# Design review: a nanobody against Bacillus subtilis BioD

The target was ATP-dependent dethiobiotin synthetase BioD from Bacillus subtilis.

Target sequence: MRGFFVTGTDTEVGKTVISSGLAALLKDNNRHVGVYKPFLSGISRHHPDSDTSLLKDMSQTSLSHEDITPFAFKAPLAPYVAGKLEGKTVTMEEVLSHWGRIREKHECFIVEGAGGISVPLGEDYLVSHVIKALQLPMIIVARPRLGTINHTFLTVKYAESMGLPIAGIIINGISDSPDEDEKTNPEMIERLCGVPILGVTPKLANVTKETVLHMVKDHINLSLLMNQVGV

Starting nanobody, numbered sequentially along the chain: QWQLVESGGGLVQAGGSLRLSCTASGFTFSFIYMGWYRQTAGNEREWVAFITSSGRINYADSVKGRFTISRDNAKNTVYLQMNSLKPEDTAVYYCAALVARGIRFEMYWGQGTPVTVSS

Backbone model:
């Protein structure tokens, strides 16, 4: 197994909580796991609340913040637009070259995208093009409500049209008292998309190493996830 | 033909204020991102501030709290209010427009307006 690419149906669906939890889960199951989040917008990679800091802490990787996130922007915009504004446009070759330098440092990787799979990263490429080049199976993180059936279906169909392997879907953020939509959306998504639901995770009141690890241990089907390992 | 015209530069003492303006024509102004950049002699042009078409704002750390960017879509104009000016703020200030052209974004530049902050 070389790892997974974690993407979302949208921004703010909890990709980083899930990615860091998966890294911790794999580590807890005796895997040497690294993390790679090539693009970060709107926050310093060294900020303690950044995606990069959470990924580093949860995986316990020896990779530096700069190894995990080589391309960071102050503008809270899609990486391509942020790069244009800040004079830091990044080519797909730079993303792949950096991956080539770090990928052998760990047994497997959790790679996290920016936003959804159609987010532009540079002049001529999207997140989906990076996924295709890395040849890692995708994990799609979806929200439990707010149009999630439509957003998840479109994400799956686009990924299939690109020939991207899908390991499954994680529905993140189920409330303590779920409404009818939250209760029924996971089954509807599975039926419409034809891909496994790897888990349905609760909304966490406090995001800590312990709460995130317990969440993924309790709610992610590790056996199913490991059965989706492919190359 | 598009045009970006800066105005409002000049000489000011440290601690003073200036307001820069940039009028854009030849664009659909309400759909473009606007920014201010500056360049000192011998250095690369650096980003100062931007404002998106929806009004989201961000500043470079060196000017945060002292400079304010705003836009007036009715006048096709972007402003940079520069307060508490320091000698280090001395530069040529450029207005820029970031415009979507299909799936690509292109940056368009004004001619620049000089700002000198005397100690």
């Amino acid at each position: 197994m070389r790892g997974f690419f974690v993407t979302g149906t949208d921004t703010e669906v909890g990709k980083t909580v899930i990615s860091s939890g998966l890294a911790a889960l794999l580590k807890d199951n005796n895997r040497h796991v690294g993390v790679y989040k090539p693009f970060l917008s709107g926050i310093s990679r060294h900020h303690p609340d950044s995606d990069t800091s959470l990924l580093k802490d949860m995986s316990q990787t020896s990779l530096s913040h700069e190894d995990i996130t080589p391309f960071a922007f102050k503008a809270p915009l899609a990486p391509y637009v942020a790069g244009k504004l800040e004079g830091k446009t990044v080519t797909m070759e730079e993303v792949l070259s950096h991956w080539g330098r770090i990928r052998e440092k760990h047994e497997c990787f959790i790679v996290e995208g920016a936003g959804g799979i159609s987010v532009p990263l540079g002049e001529d490429y999207l997140v989906s093009h990076v996924i295709k080049a890395l040849q890692l199976p995708m994990i799609i993180v979806a929200r439990p409500r707010l149009g999630t059936i439509n957003h998840t279906f479109l994400t799956v169909k686009y990924a299939e049209s690109m020939g991207l392997p899908i390991a499954g879907i994680i529905i993140n953020g189920i409330s303590d008292s779920p409404d009818e939509d939250e209760k029924t959306n996971p089954e509807m998504i599975e039926r419409l998309c034809g891909v496994p639901i790897l888990g349905v995770t609760p909304k966490l009141a406090n995001v800590t190493k312990e709460t995130v690890l317990h969440m993924v241990k309790d709610h992610i089907n590790l056996s199913l996830l490991m059965n989706q390992v492919g190359v | 033909q598009w045009q970006l015209v800066e105005s409002g530069g000049g000489l000011v003492q440290a601690g003073g204020s200036l307001r820069l303006s940039c009028t854009a024509s030849g664009f659909t102004f309400s759909f473009i991102y606007m920014g201010w950049y500056r360049q000192t002699a011998g250095n690369e042009r650096e980003w100062v501030a931007f404002i998106t078409s929806s009004g989201r704002i961000n500043y470079a750390d060196s000017v945060k709290g002292r400079f304010t960017i705003s836009r007036d879509n009715a006048k096709n104009t972007v402003y940079l209010q520069m307060n508490s000016l320091k000698p280090e703020d001395t530069a040529v200030y450029y207005c820029a427009a970031l415009v979507a052209r299909g799936i690509r974004f292109e940056m368009y530049w004004g001619q620049g307006t000089p700002v000198t902050v005397s100690s």

All structures and binding effects described here were computed rather than measured.

## The binder's CDR1 and CDR3 loops

Round 1 made the substitution Tyr33→Phe in CDR1. The starting design had no reliably predicted pose, so none of its residues had assignable contacts. Our model suggested that the substitution had little effect on recognition of the target, and the start remained the running best. Removing the hydroxyl left the pose unresolved.

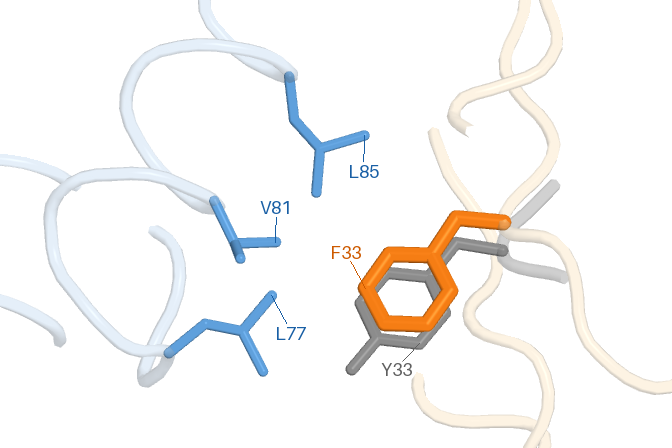
Tyr33→Phe near target Leu77, Val81 and Leu85, with the old side chain gray, the new one orange and target residues blue. These views use one predicted model apiece and draw its polar contacts as dashes; the discussion ignores those that don't recur across predictions.

Round 2 tried Met107→Ile in CDR3. Versus the running best, this variant was predicted to be the weaker binder. It could not be placed reliably either, so no contact explained the loss.

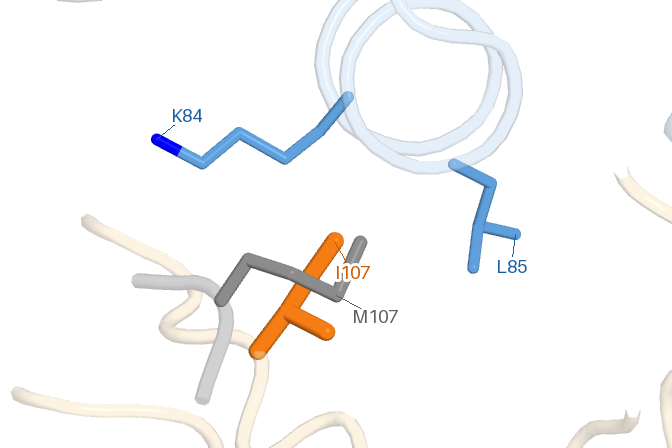
Met107→Ile near target Lys84 and Leu85.

Round 3 combined Tyr33→Lys with Ile103→Met in CDR3. In this mutant, computed target binding diminished. The pose stayed uncertain, and the effect of the new charge could not be separated from that of the methionine.

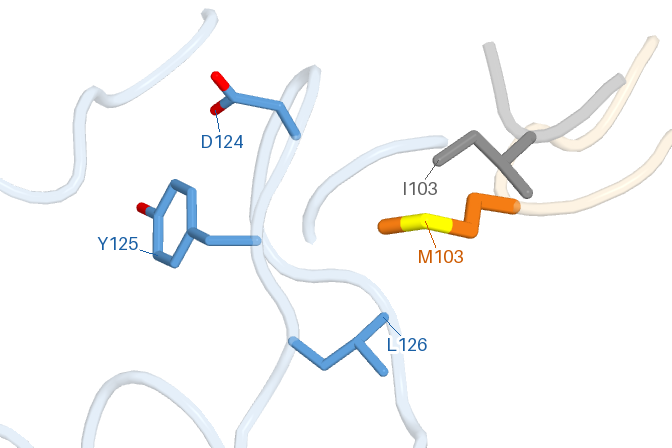
Ile103→Met near target Asp124, Tyr125 and Leu126.

Round 4 changed two CDR3 neighbours, Phe105→Asn and Glu106→Tyr. With both introduced, the predicted affinity for the target fell. No dependable pose emerged to suggest why.

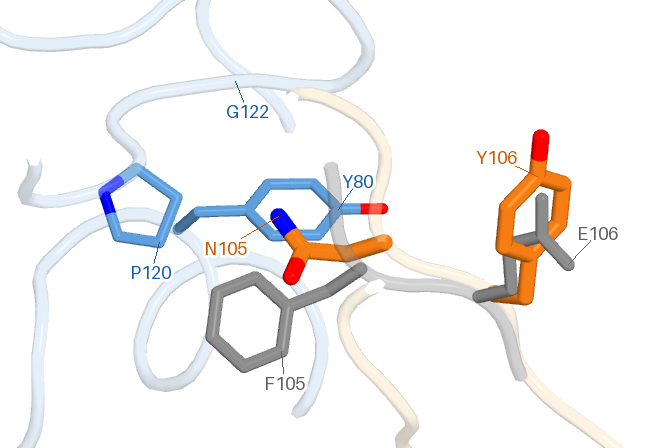
Phe105→Asn and Glu106→Tyr near target Tyr80, Pro120 and Gly122, with the old binder overlaid on the new pose.

Round 5 made Phe105→Leu, again on the starting design. The model said this greatly strengthened the interface, and the variant became the running best. A pose now emerged in which binder Leu105 lay against Tyr80, Val81 and Lys84 of a target helix, with backbone hydrogen bonds to Tyr80 and Lys84. Leucine probably fitted this surface better than a bulky ring while still covering its nonpolar atoms.

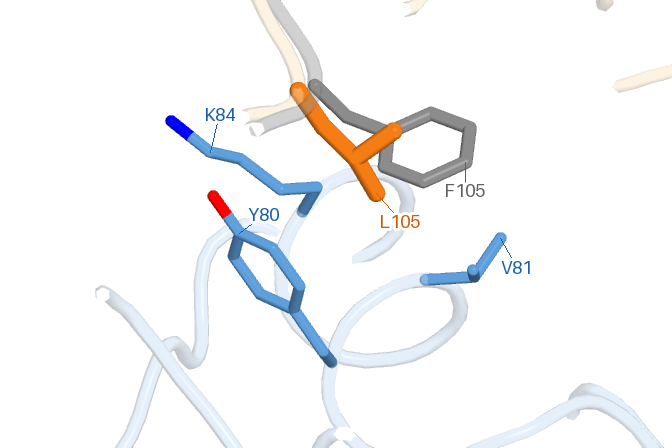
Phe105→Leu near target Tyr80, Val81 and Lys84.

## CDR1 and the target helix

Round 6 tried Tyr33→Leu, where the tyrosine now rested on target Val81 and Leu85. Our model suggested that this enhanced recognition of the target, and it was carried forward.

Leu33 kept only the Leu85 contact. Elsewhere, binder Trp47 and Asn58 gained contacts with target Ala75 and Pro76, respectively. Binder Asp61 lost its salt bridge to target Lys74, and binder Leu98 eased away from target Lys84 and Leu85. The smaller side chain may have let the nanobody settle toward the loop preceding the helix, outweighing those losses.

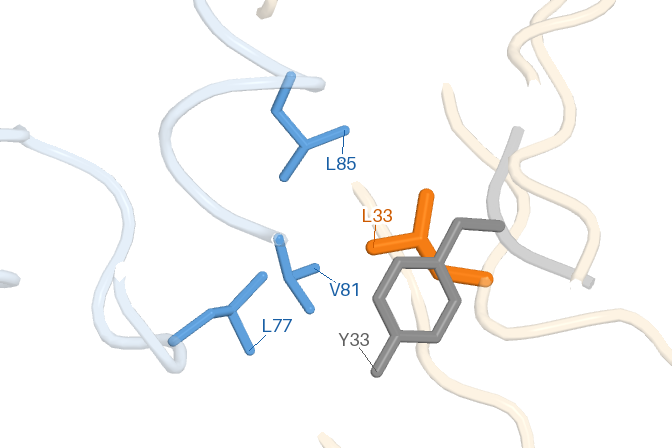
Tyr33→Leu near target Leu77, Val81 and Leu85.

## Binder positions 103 and 29

Round 7 made Ile103→Leu, replacing a residue that only grazed target Tyr80. Versus the running best, the variant was predicted to be about as good a binder, and it was not kept. Leucine made the same marginal contact, consistent with a swap between isomers at the edge of the interface.

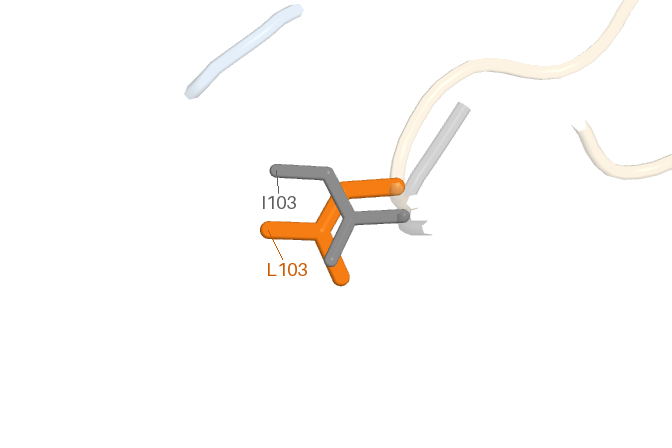
Ile103→Leu, with no target residue near enough to be drawn.

Round 8 paired Ile103→Leu with Phe29→Ser, at a CDR1 position that had no persistent target contact. In the double mutant, predicted binding was enhanced, and both substitutions joined the running best.

Leu103 now made a backbone hydrogen bond to target Tyr80, while binder Leu105 lost its own. Leu103 also touched target Pro120 and Glu123, and binder Arg104 reached Glu123. Since Ile103→Leu alone had been neutral, the gain appeared to need Ser29, which still had no steady contact. It may have acted indirectly through loop shape, but it was never tested alone.

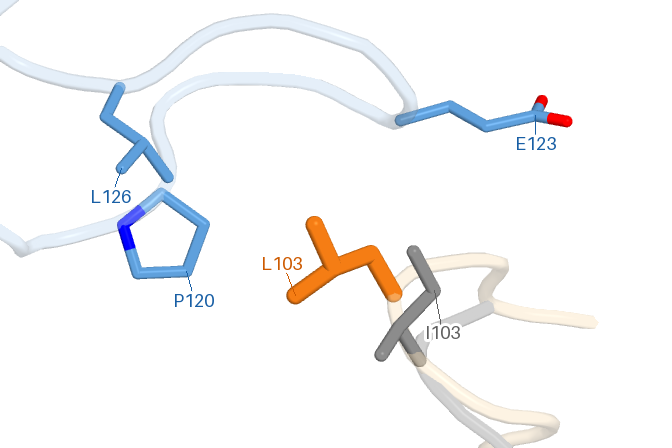
Ile103→Leu near target Pro120, Glu123 and Leu126.

## The target helix and its neighbouring loops

Round 9 combined Asn58→Phe in CDR2 with Leu98→Ile in CDR3. Asn58 had rested on target Pro76, while Leu98 only brushed target Val81, Lys84 and Leu85. With the pair introduced, modelled affinity fell.

Phe58 added a contact with target Leu77, and Ile98 sat more firmly against Lys84 and Leu85. However, binder Trp47 lost its hydrogen bond to target Glu86, and binder Met107 left Leu85. The local gains probably cost more useful contacts, though neither substitution could be blamed individually.

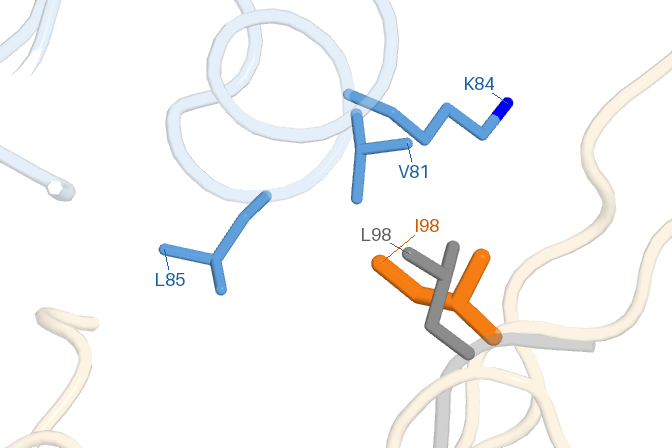
Leu98→Ile near target Val81, Lys84 and Leu85.

Round 10 tried Leu103→Met, at the residue linking target Tyr80 with Pro120 and Glu123. The model said this left the interface about as strong, so leucine stayed. Methionine kept the backbone hydrogen bond and the Pro120 contact but missed Glu123, suggesting that this last contact mattered little.

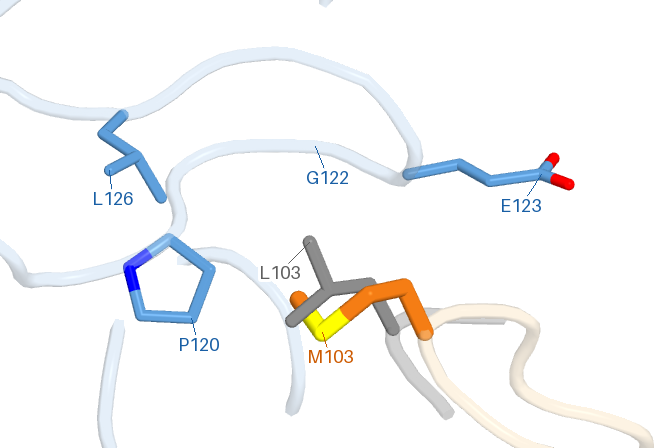
Leu103→Met near target Pro120, Gly122, Glu123 and Leu126.

Round 11 combined Leu33→Phe with Leu98→Thr, replacing one leucine that touched target Leu85 and another that skimmed the helix. Our model suggested that the pair severely hindered recognition of the target. The binder no longer had a reliable pose. Added bulk at one position and a smaller, more polar residue at the other may have spoiled the fit to the helix.

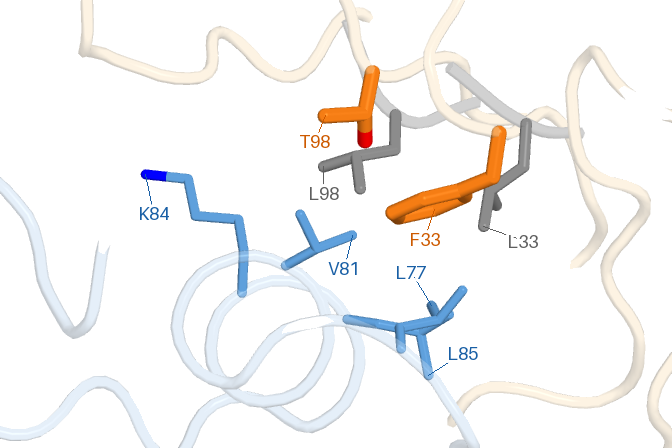
Leu33→Phe and Leu98→Thr near target Leu77, Val81, Lys84 and Leu85.

Round 12 tested Leu33→Phe alone, at the same contact with target Leu85. Versus the running best, it was predicted to be the weaker binder, though less severely so than the double mutant.

Phe33 touched target Val81 and Leu85, and binder Ile32 also reached Val81. Meanwhile, binder Trp47 lost its hydrogen bond to Glu86, and binder Phe50 and Met107 lost target Ala75 and Leu85, respectively. As with tyrosine, a ring here seemed to seat the binder less well. The comparison also implied that Leu98→Thr had added to the damage in round 11.

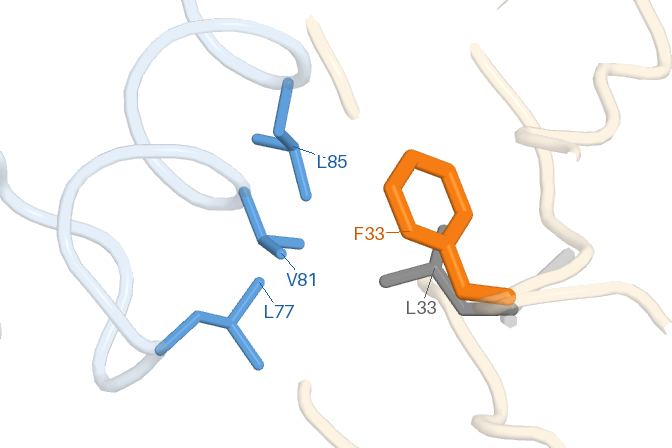
Leu33→Phe near target Leu77, Val81 and Leu85.

## CDR2 and CDR3 contacts from target Ala75 to Glu86

Round 13 combined Asn58→Met with Met107→Tyr, replacing residues that touched target Pro76 and Leu85, respectively. In this mutant, computed binding diminished sharply.

Met58 still touched Pro76, but Tyr107 lay against target Lys84 instead of Leu85. Binder Trp47 and Phe50 both lost target Ala75, and the hydrogen bond to Glu86 disappeared. New contacts from binder Ile32 to target Val81 and binder Leu103 to target Leu126 did not compensate. The larger side chains may have shifted the binder, but their effects were not separated.

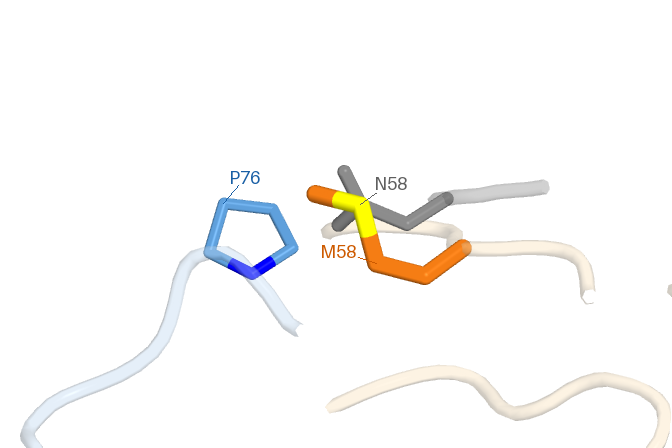
Asn58→Met near target Pro76.

Round 14 made Asn58→Gly, removing the side chain beside target Pro76. With glycine introduced, predicted affinity held roughly steady, and the running best kept Asn58. Gly58 made no lasting contact, binder Phe50 moved from target Ala75 to Pro76, and binder Met107 lost Leu85. The asparagine thus seemed dispensable, perhaps because Phe50 covered for it. Losing the Met107 contact was evidently not always costly.

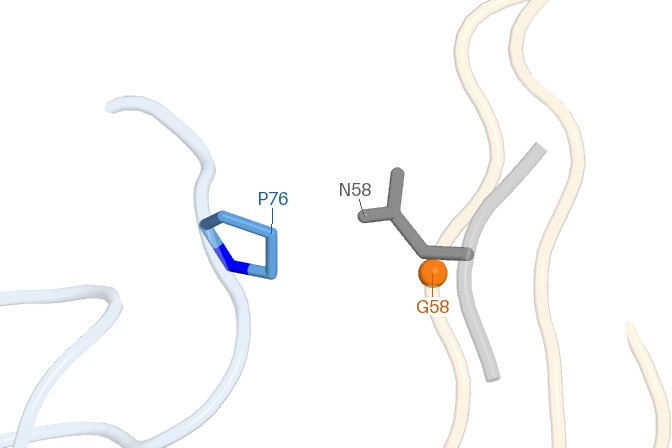
Asn58→Gly near target Pro76.

Round 15 tried Leu105→Gln. The leucine had nestled against target Tyr80, Val81 and Lys84, with a backbone hydrogen bond to Lys84. The model said the substitution greatly weakened the interface, and no trustworthy pose remained. Glutamine is close to leucine in size, so its polar amide was probably ill suited to this largely nonpolar patch.

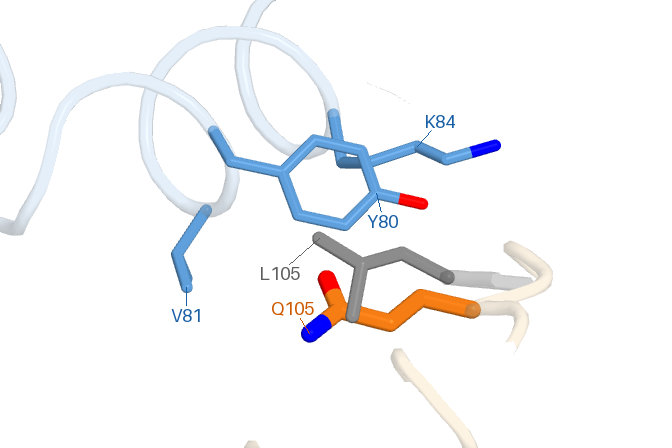
Leu105→Gln near target Tyr80, Val81 and Lys84.

## The whole interface

The best design overall came from round 8 and carried Phe29→Ser, Tyr33→Leu, Ile103→Leu and Phe105→Leu. It was predicted to bind far better than the start, with moderate confidence in the modelled interface.

Final sequence: QWQLVESGGGLVQAGGSLRLSCTASGFTSSFILMGWYRQTAGNEREWVAFITSSGRINYADSVKGRFTISRDNAKNTVYLQMNSLKPEDTAVYYCAALVARGLRLEMYWGQGTPVTVSS

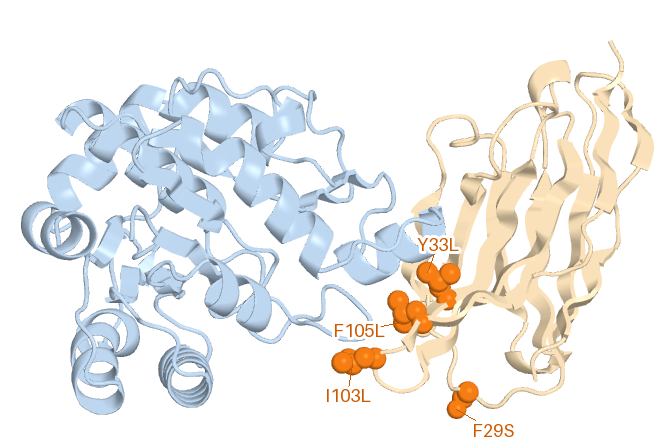
The final complex, with the target pale blue, the binder pale orange and side chains that differ from the start as orange spheres.

The predictions favored medium-sized aliphatic side chains against the target helix bearing Tyr80, Val81, Lys84 and Leu85. Leucine at binder position 105 mattered most, far outperforming phenylalanine and glutamine, and leucine at 33 beat both aromatics tried. Position 103 accepted leucine or methionine beside target Pro120, with Ser29 present. Position 58 could do without a side chain.

Unchanged binder residues completed the modelled interface. Tyr37, Phe50 and Met107 gathered around target Leu85, with Tyr37 hydrogen bonding to its backbone, and Arg104 met target Glu123. Trp47 lay against target Lys74, Ala75 and Glu86, and loss of its hydrogen bond to Glu86 repeatedly accompanied weaker predicted binding.

The predictions argued against rings at binder positions 33 and 105, a polar side chain at 105 and probably at 98, and added bulk that gained local contacts at the expense of those made by Trp47.